Interviewer: A lysine sits on a turn at one end of this site. What are we looking at?

Designer: The target is glycine cleavage system protein H from Lactobacillaceae, and the binder is a 63-residue minibinder. Every structure and binding effect here is a computer prediction, not a measurement.

Interviewer: The target sequence is MNENEDLWVEKTDNGFLVGLKEDNQDTLGEVKYVDLPSVGQKLQKGDTAVEVEAQKAVIELESPVDGEVIRINEALADEPQVVVNKDSSWMYEVRI

The binder starts as SNYGRRIFLIDEGRRVRLPLADPEVRRLFEEYRRAFRDPGVSEAEVERARERVIRAALRAAAQ

Predicted complex (target, then binder):
């Protein structure tokens, strides 16, 4: 498995934005919980950064990038199911 | 470089880890994903594909 099966990465002015790819979103069923890294957390490639717990599956996702977390998608704490919507599937942003 | 993931399927409230290094488990998991995405495949057939993945994962874990 490689980083392109589960996560998308987008270059930003501050670093990289990381989100859940659409094709993984279909097989999870109802998403119940998204465990995100903390703002200020330093990540290395390969660290387990996100856990998505859903009705049918749990996926532990390794960060595809190095960096310090500067932003997280706060909506996922209250409405975790929005992670499956392509307009709101971003999860965290890191700076290098 | 390749970044891994750990996938568990929920079977009656329990997490069943999918050992994707096992070729049979990997093949069946990909069949399940394809079935799920195909609008021509019934819910019953999707569920049977899912059950095959779970059984293969349990066999691969052995005892």
């Amino acid at each position: 498995m490689n980083e392109n099966e589960d996560l998308w990465v987008e270059k930003t002015d501050n670093g990289f934005l990381v989100g859940l790819k659409e094709d993984n979103q279909d097989t999870l069923g109802e998403v119940k919980y998204v465990d995100l890294p903390s703002v200020g957390q330093k990540l290395q490639k390969g660290d387990t950064a996100v856990e998505v717990e859903a009705q049918k599956a749990v996926i532990e996702l390794e960060s595809p990038v190095d960096g310090e977390v500067i932003r997280i998608n706060e909506a996922l704490a209250d409405e975790p199911q929005v992670v499956v919507n392509k307009d709101s599937s971003w999860m965290y942003e890191v700076r290098i | 470089s390749n970044y891994g993931r750990r996938i568990f399927l929920i079977d009656e409230g329990r997490r069943v880890r999918l050992p994707l290094a096992d070729p049979e488990v990997r093949r069946l998991f990909e069949e399940y994903r394809r079935a799920f995405r195909d609008p021509g495949v019934s819910e019953a057939e999707v569920e049977r594909a899912r059950e095959r993945v779970i059984r293969a994962a349990l066999r691969a874990a052995a005892q």

How do they meet?

Designer: The binder's first strand pairs with the target backbone from that lysine, Lys56, through Val58 to Glu60. Its first helix lies against target Asp26 and Thr27. Each design mutates the parent, meaning the best binder so far.

Interviewer: Does R5A+F8H give better affinity than the starting binder?

Designer: Yes, better predicted affinity, so it becomes the parent. Both positions lie in the first strand. Ala5 gives up arginine's salt bridges to target Glu5 and Asp6, while His8 keeps the backbone bond to target Val58 but loses phenylalanine's packing. Lost contacts don't explain a gain.

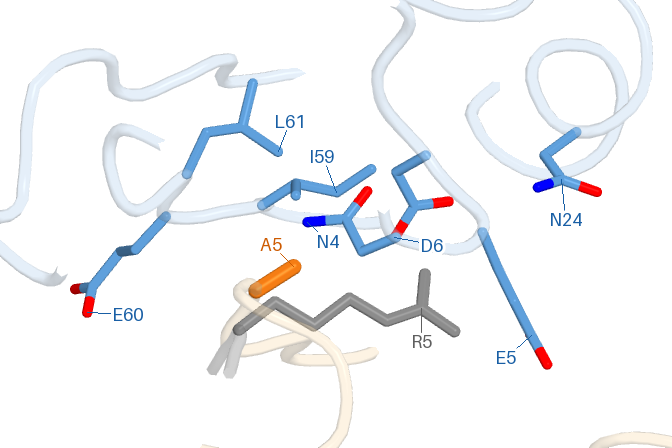
R5A near target Glu5 and Asp6, with the old side chain gray, the new one orange and target residues blue. In every panel, a dashed line is a polar contact in that particular model; the text goes by what most predictions agree on, which may be fewer bonds.

Interviewer: Does Y3F+H8Y+E51D compromise binding?

Designer: No, it's a predicted improvement, and we carry it forward. Tyr8 lies across target Val58 and Glu60 and hydrogen-bonds to the latter, a plausible source of the gain. But Phe3, in the opening loop, also adds a backbone bond to target Asn4. Binder position 51, in the second helix, stays clear of the target.

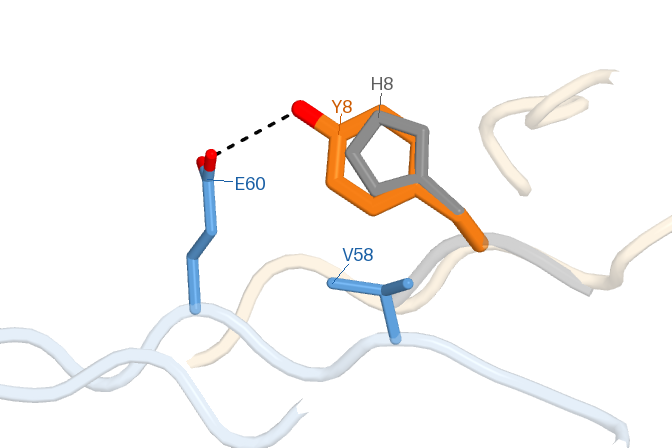
H8Y beside target Val58 and Glu60.

Interviewer: What is the expected affinity change for F3N+F36Y?

Designer: None to speak of, so the parent stays. Asn3 loses the bond to target Asn4. In the first helix, Tyr36 keeps phenylalanine's packing against target Asp26 and Thr27 and adds a hydrogen bond to the Asp26 backbone. The effects may cancel, or both be small.

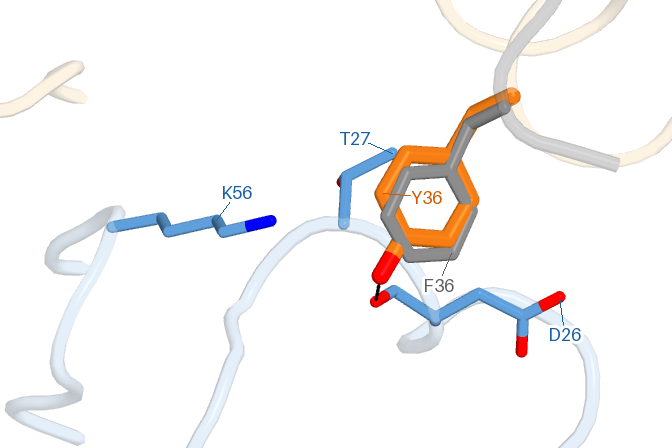
F36Y with target Asp26, Thr27 and Lys56.

Interviewer: Claim: Y8F+F36R and the parent bind about equally. True or false?

Designer: False; it's predicted to bind worse. Phe8 still packs, but lacks the hydroxyl that reached target Glu60. Arg36 bonds to the backbone of target Asp26 and Thr27, yet brings positive charge near target Lys56. Either could hurt.

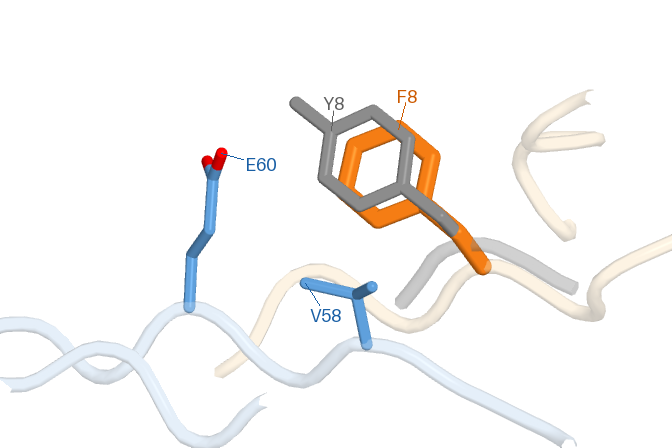
Y8F beside target Val58 and Glu60.

Interviewer: Does L9P+R15K bind more tightly than the parent?

Designer: No, far less tightly in the prediction, with no reliable placement on the target. Leu9 only grazed target Lys56 and Ala57, but it sits in the pairing strand, which proline could distort. Arg15, in the second strand, had salt bridges to target Glu51 and Glu53. Lysine keeps that charge, so I suspect the proline.

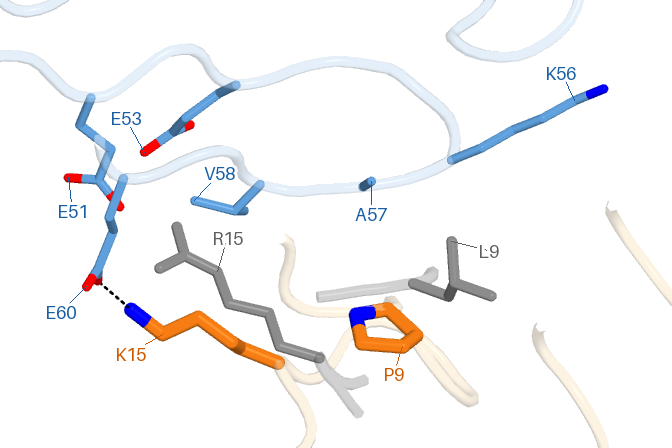
R15K and L9P near target Glu51, Glu53, Lys56 and Ala57.

Interviewer: Does A5E+R15S+R37I cost us anything?

Designer: Yes, a great deal of predicted binding, and again the binder's placement is uncertain. Binder Glu5 would put an acid near target Asp6. Ser15 drops the charge facing target Glu51 and Glu53, and Ile37, in the first helix, cannot make arginine's salt bridge to target Asp26. All make the binder less positive against an acidic surface, which may matter.

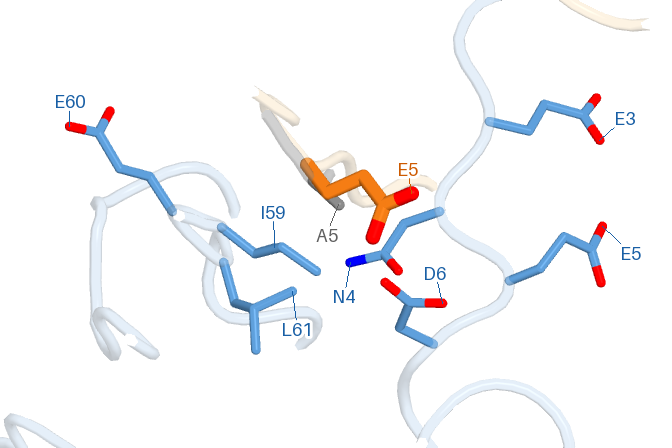
A5E near target Glu5, Asp6 and Glu60.

Interviewer: Does F3Y+Y32E improve on the parent's affinity?

Designer: No, predicted affinity is poorer. Tyr3 loses the backbone bond to target Asn4. In the first helix, Tyr32 rested against target Thr27, whereas Glu32 merely brushes target Asp26. Trading a ring for an acid there seems the likelier problem.

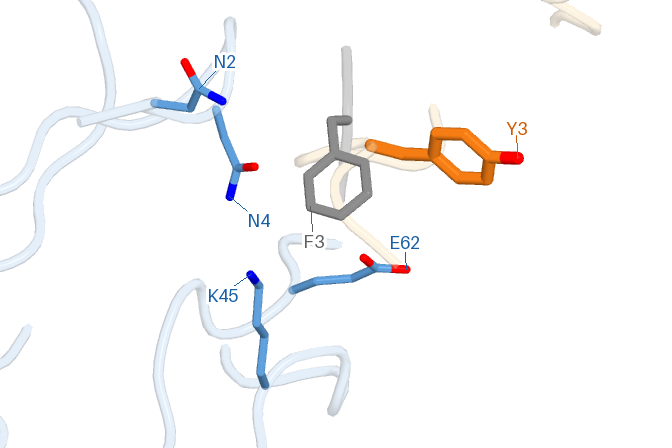
F3Y near target Asn4 and Glu62.

Interviewer: Is binding compromised by N2R+L9Q+F36N?

Designer: Yes, severely, in the model. Arg2, in the opening loop, swaps contact with target Asp6 for a salt bridge to target Glu5. Asn36 bonds to the target's Asp26 backbone but loses the ring's packing. Gln9 hardly meets the target, like leucine, though a polar residue might unsettle the binder's own fold.

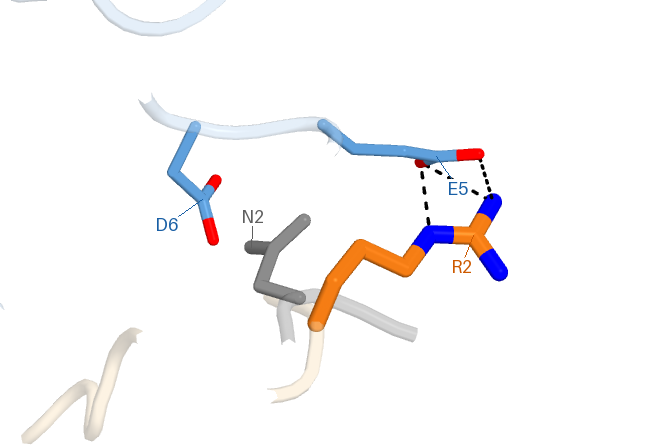
N2R beside target Glu5 and Asp6.

Interviewer: What affinity change do you expect from F36Y+R37I?

Designer: A decrease. Tyr36 keeps the packing against target Asp26 and Thr27. Ile37 still touches Asp26, but loses the salt bridge and a hydrogen bond to the target's Asp23 backbone. F36Y appeared in a neutral design earlier, so suspicion falls on the isoleucine.

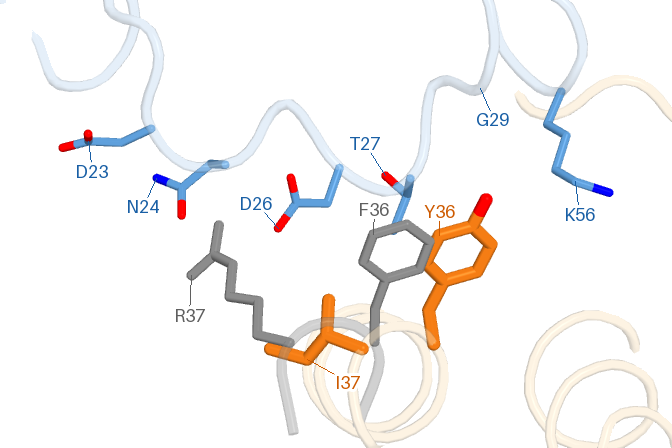
F36Y and R37I near target Asp23, Asp26 and Thr27.

Interviewer: True or false: I7K+F36P binds about as well as the parent?

Designer: False; it's predicted to bind better and becomes the parent. In the first strand, Ile7 made only glancing contact. Lys7 forms a salt bridge with target Asp6 and lies against target Ile59, which suits its charged tip and greasy stem. Pro36 keeps contact with target Asp26, while binder Arg33 now leans on target Thr27. Neither mutation can take sole credit.

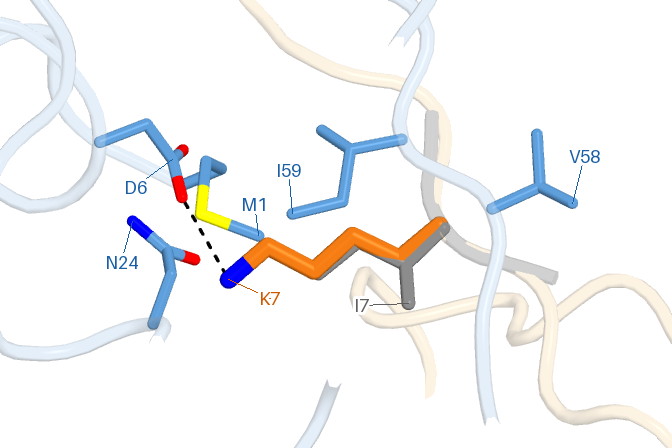
I7K with target Asp6 and Ile59.

Interviewer: Is L9V+P36K+R37E a tighter binder?

Designer: No, it's modelled as much weaker. Val9 remains marginal to the interface. Lys36 sits near target Lys56, and Glu37 turns a salt bridge with target Asp26 into a meeting of like charges. Repulsion is the natural reading.

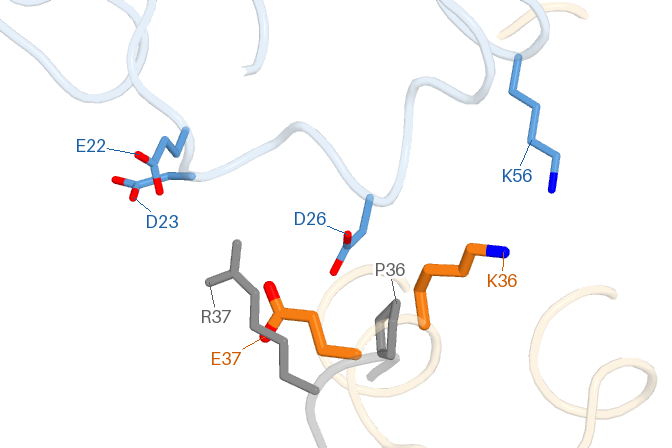
R37E and P36K near target Asp26 and Lys56.

Interviewer: Do we lose anything with N2P+K7I?

Designer: No, predicted binding holds, and the parent stays. Position 2 has no lasting contact either way. Ile7 touches target Ile59 but loses the salt bridge to target Asp6, while binder Arg33 gains one to target Glu5. So the lysine's charge looks dispensable.

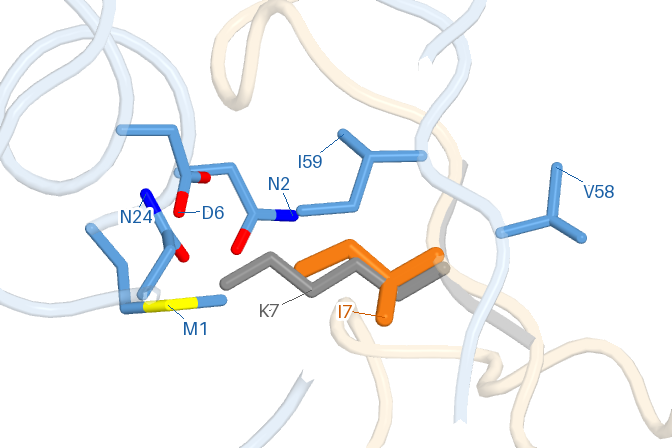
K7I with target Asp6 and Ile59.

Interviewer: Does I10E+R37Y offer better affinity?

Designer: No, far poorer predicted affinity. Ile10, in the pairing strand, nestled against target Lys56 and Ala57. Glu10 keeps the backbone bond but loses Ala57, and forms no salt bridge with the lysine. Tyr37 loses the bridge to target Asp26. I infer that position 10 prefers a hydrophobic side chain, though both changes may count.

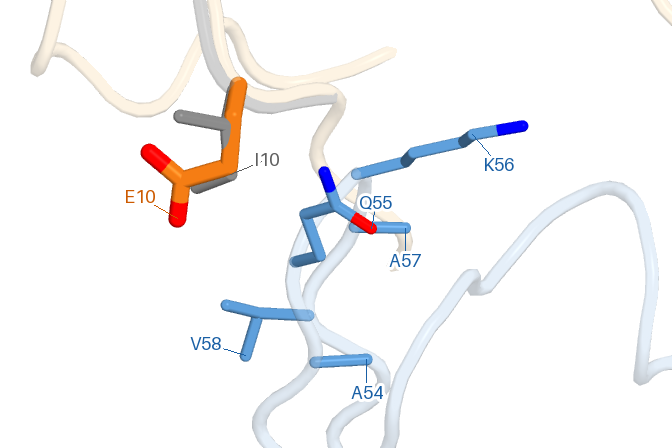
I10E beside target Lys56 and Ala57.

Interviewer: Does F3M+R15A compromise binding?

Designer: No, it's predicted to match the parent, which we keep. Position 3 only skims the target before and after. Ala15 loses the salt bridges to target Glu51 and Glu53 and the contact with Val58, so these apparently matter less than they look.

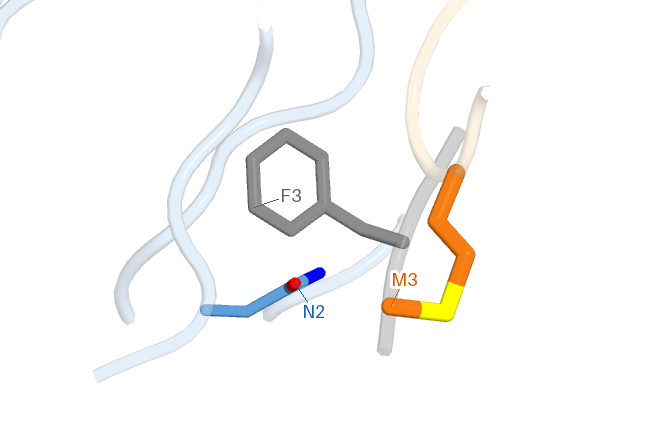
F3M near target Asn2, with the old binder laid onto the new pose.

Interviewer: And the expected change for R6T+K7F+R37Y?

Designer: Next to none, so the parent stands. In the first strand, Thr6 loses arginine's links to target Thr48 and the Glu60 side chain, but keeps the backbone pairing. Phe7 covers target Asp6 and Ile59, and Tyr37 hydrogen-bonds to target Asp26. Binder Arg33 picks up a salt bridge to Asp6, perhaps compensating. Tyr37 being tolerated here points toward Glu10 in the earlier loss.

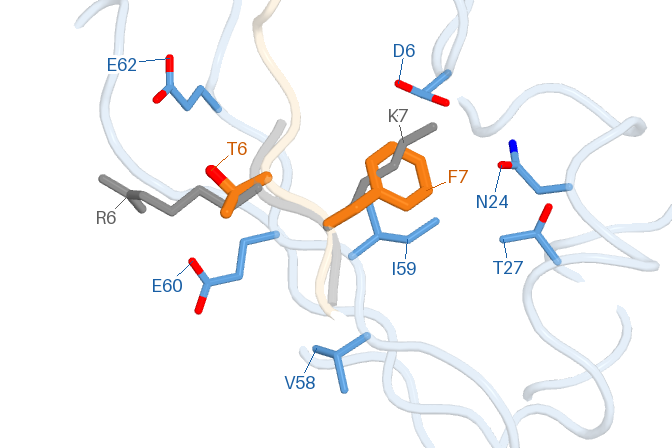
K7F and R6T with target Asp6, Ile59 and Glu60.

Interviewer: Claim: R15H+Y32E binds about like the parent. True or false?

Designer: False; it's computed to bind far worse. His15 loses the bridges to target Glu51 and Glu53, but so did alanine without evident harm. Glu32 replaces ring packing against target Thr27 with a hydrogen bond, and binder Arg33 loses its hold there too. Both designs with Y32E fare worse, suggesting the ring matters.

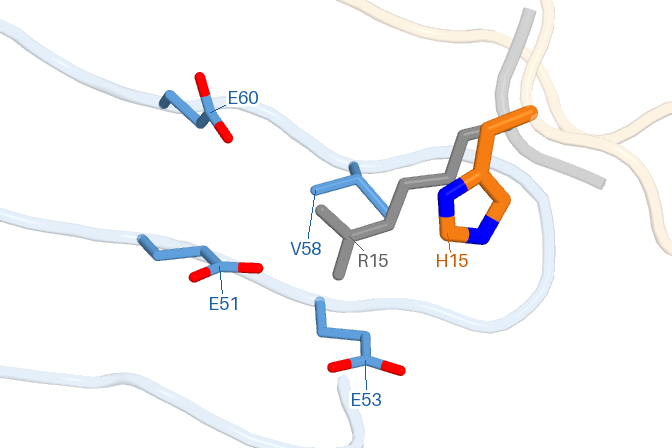
R15H near target Glu51, Glu53 and Val58.

Interviewer: Does I10V+F29L bind more tightly?

Designer: No, less tightly by prediction. Val10 keeps isoleucine's contacts with target Lys56 and Ala57. In the first helix, Leu29 loses phenylalanine's faint touch on target Thr27, and binder Lys7 slips off target Ile59. Smaller side chains may loosen the fit, but the contacts say little.

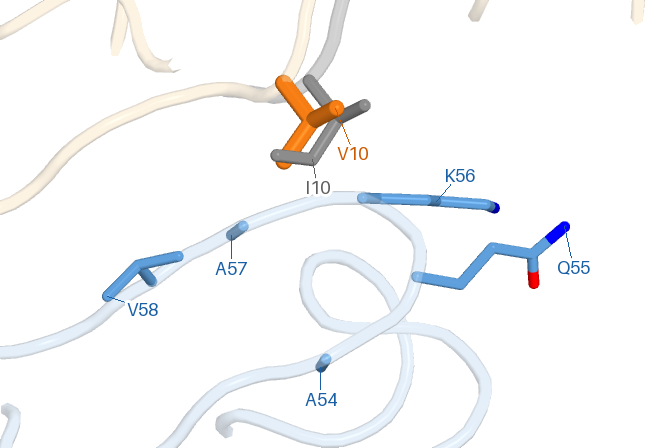
I10V beside target Lys56 and Ala57.

Interviewer: Does N2D+R37S cost us any binding?

Designer: No, it gains predicted binding and becomes the parent. Asp2 makes no lasting contact, and Ser37 gives up the salt bridge to target Asp26. The additions lie in the binder's opening loop, where Ser1 bonds to target Glu62 and Phe3 settles against target Glu5. A repositioned loop could explain it.

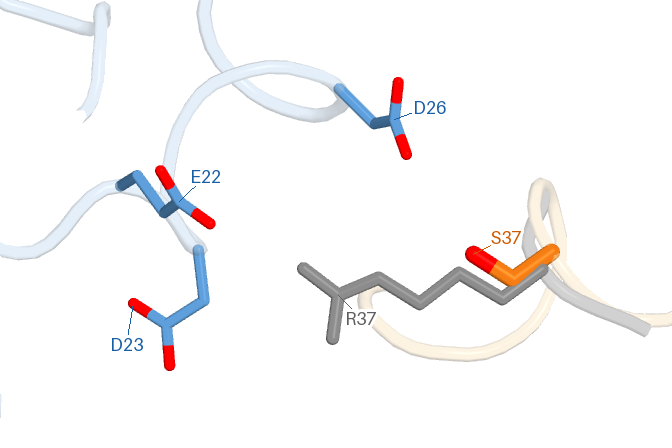
R37S near target Asp23 and Asp26.

Interviewer: Does A5R+Y8F give better affinity than the parent?

Designer: No, much poorer predicted affinity. Arg5 regains salt bridges to target Glu5 and Asp6, but the new contacts of binder Ser1 and Phe3 vanish, perhaps crowded out. Phe8 again loses the hydrogen bond to target Glu60. The blame can't be divided.

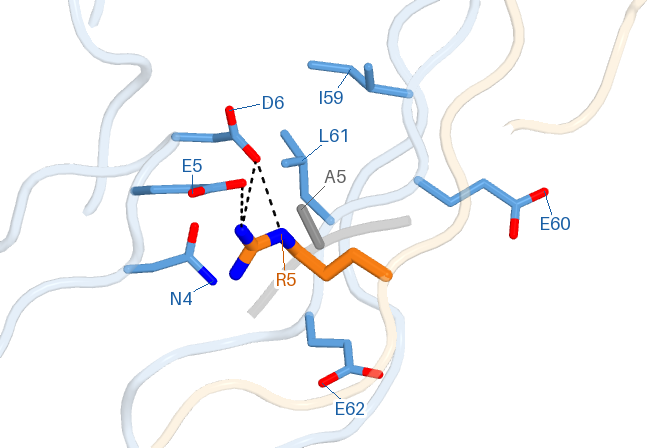
A5R with target Asn4, Glu5 and Asp6.

Interviewer: Which design is best overall?

Designer: The one from N2D+R37S, predicted to bind far better than the start, with a confidently modelled interface. Altogether it carries N2D+Y3F+R5A+I7K+F8Y+F36P+R37S+E51D.

Its sequence is SDFGARKYLIDEGRRVRLPLADPEVRRLFEEYRRAPSDPGVSEAEVERARDRVIRAALRAAAQ

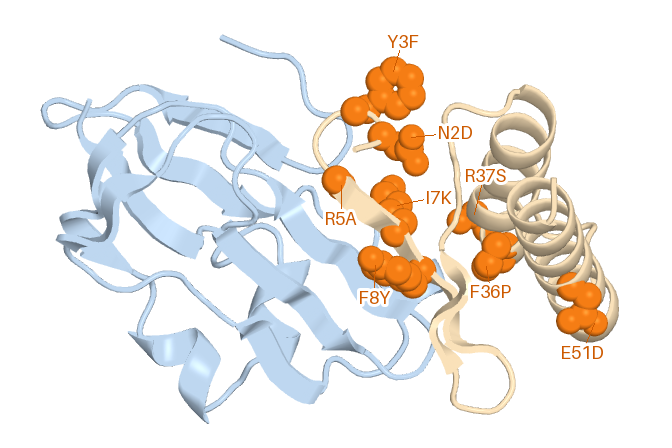
The final complex, target pale blue and binder pale orange, with side chains that differ from the start as orange spheres.

Interviewer: So what does this target want from a binder?

Designer: The predictions favor a strand whose positions 6, 8 and 10 pair with the backbone of target Glu60, Val58 and Lys56. They favor tyrosine at 8, for packing plus a hydrogen bond, isoleucine at 10, and small alanine at 5. Position 7 accepts lysine or a hydrophobic residue against target Ile59. In the helix, they favor Tyr32 against target Thr27, proline or an aromatic ring at 36, and tolerate serine at 37.

Although the surface is acidic, salt bridges from 6, 7, 15 and 37 each appear expendable. Since mutations came in groups, the warnings are inferences: avoid replacing Leu9, especially with proline, avoid acids at 5, 10, 32 and 37, and keep positive charge away from 36, beside target Lys56.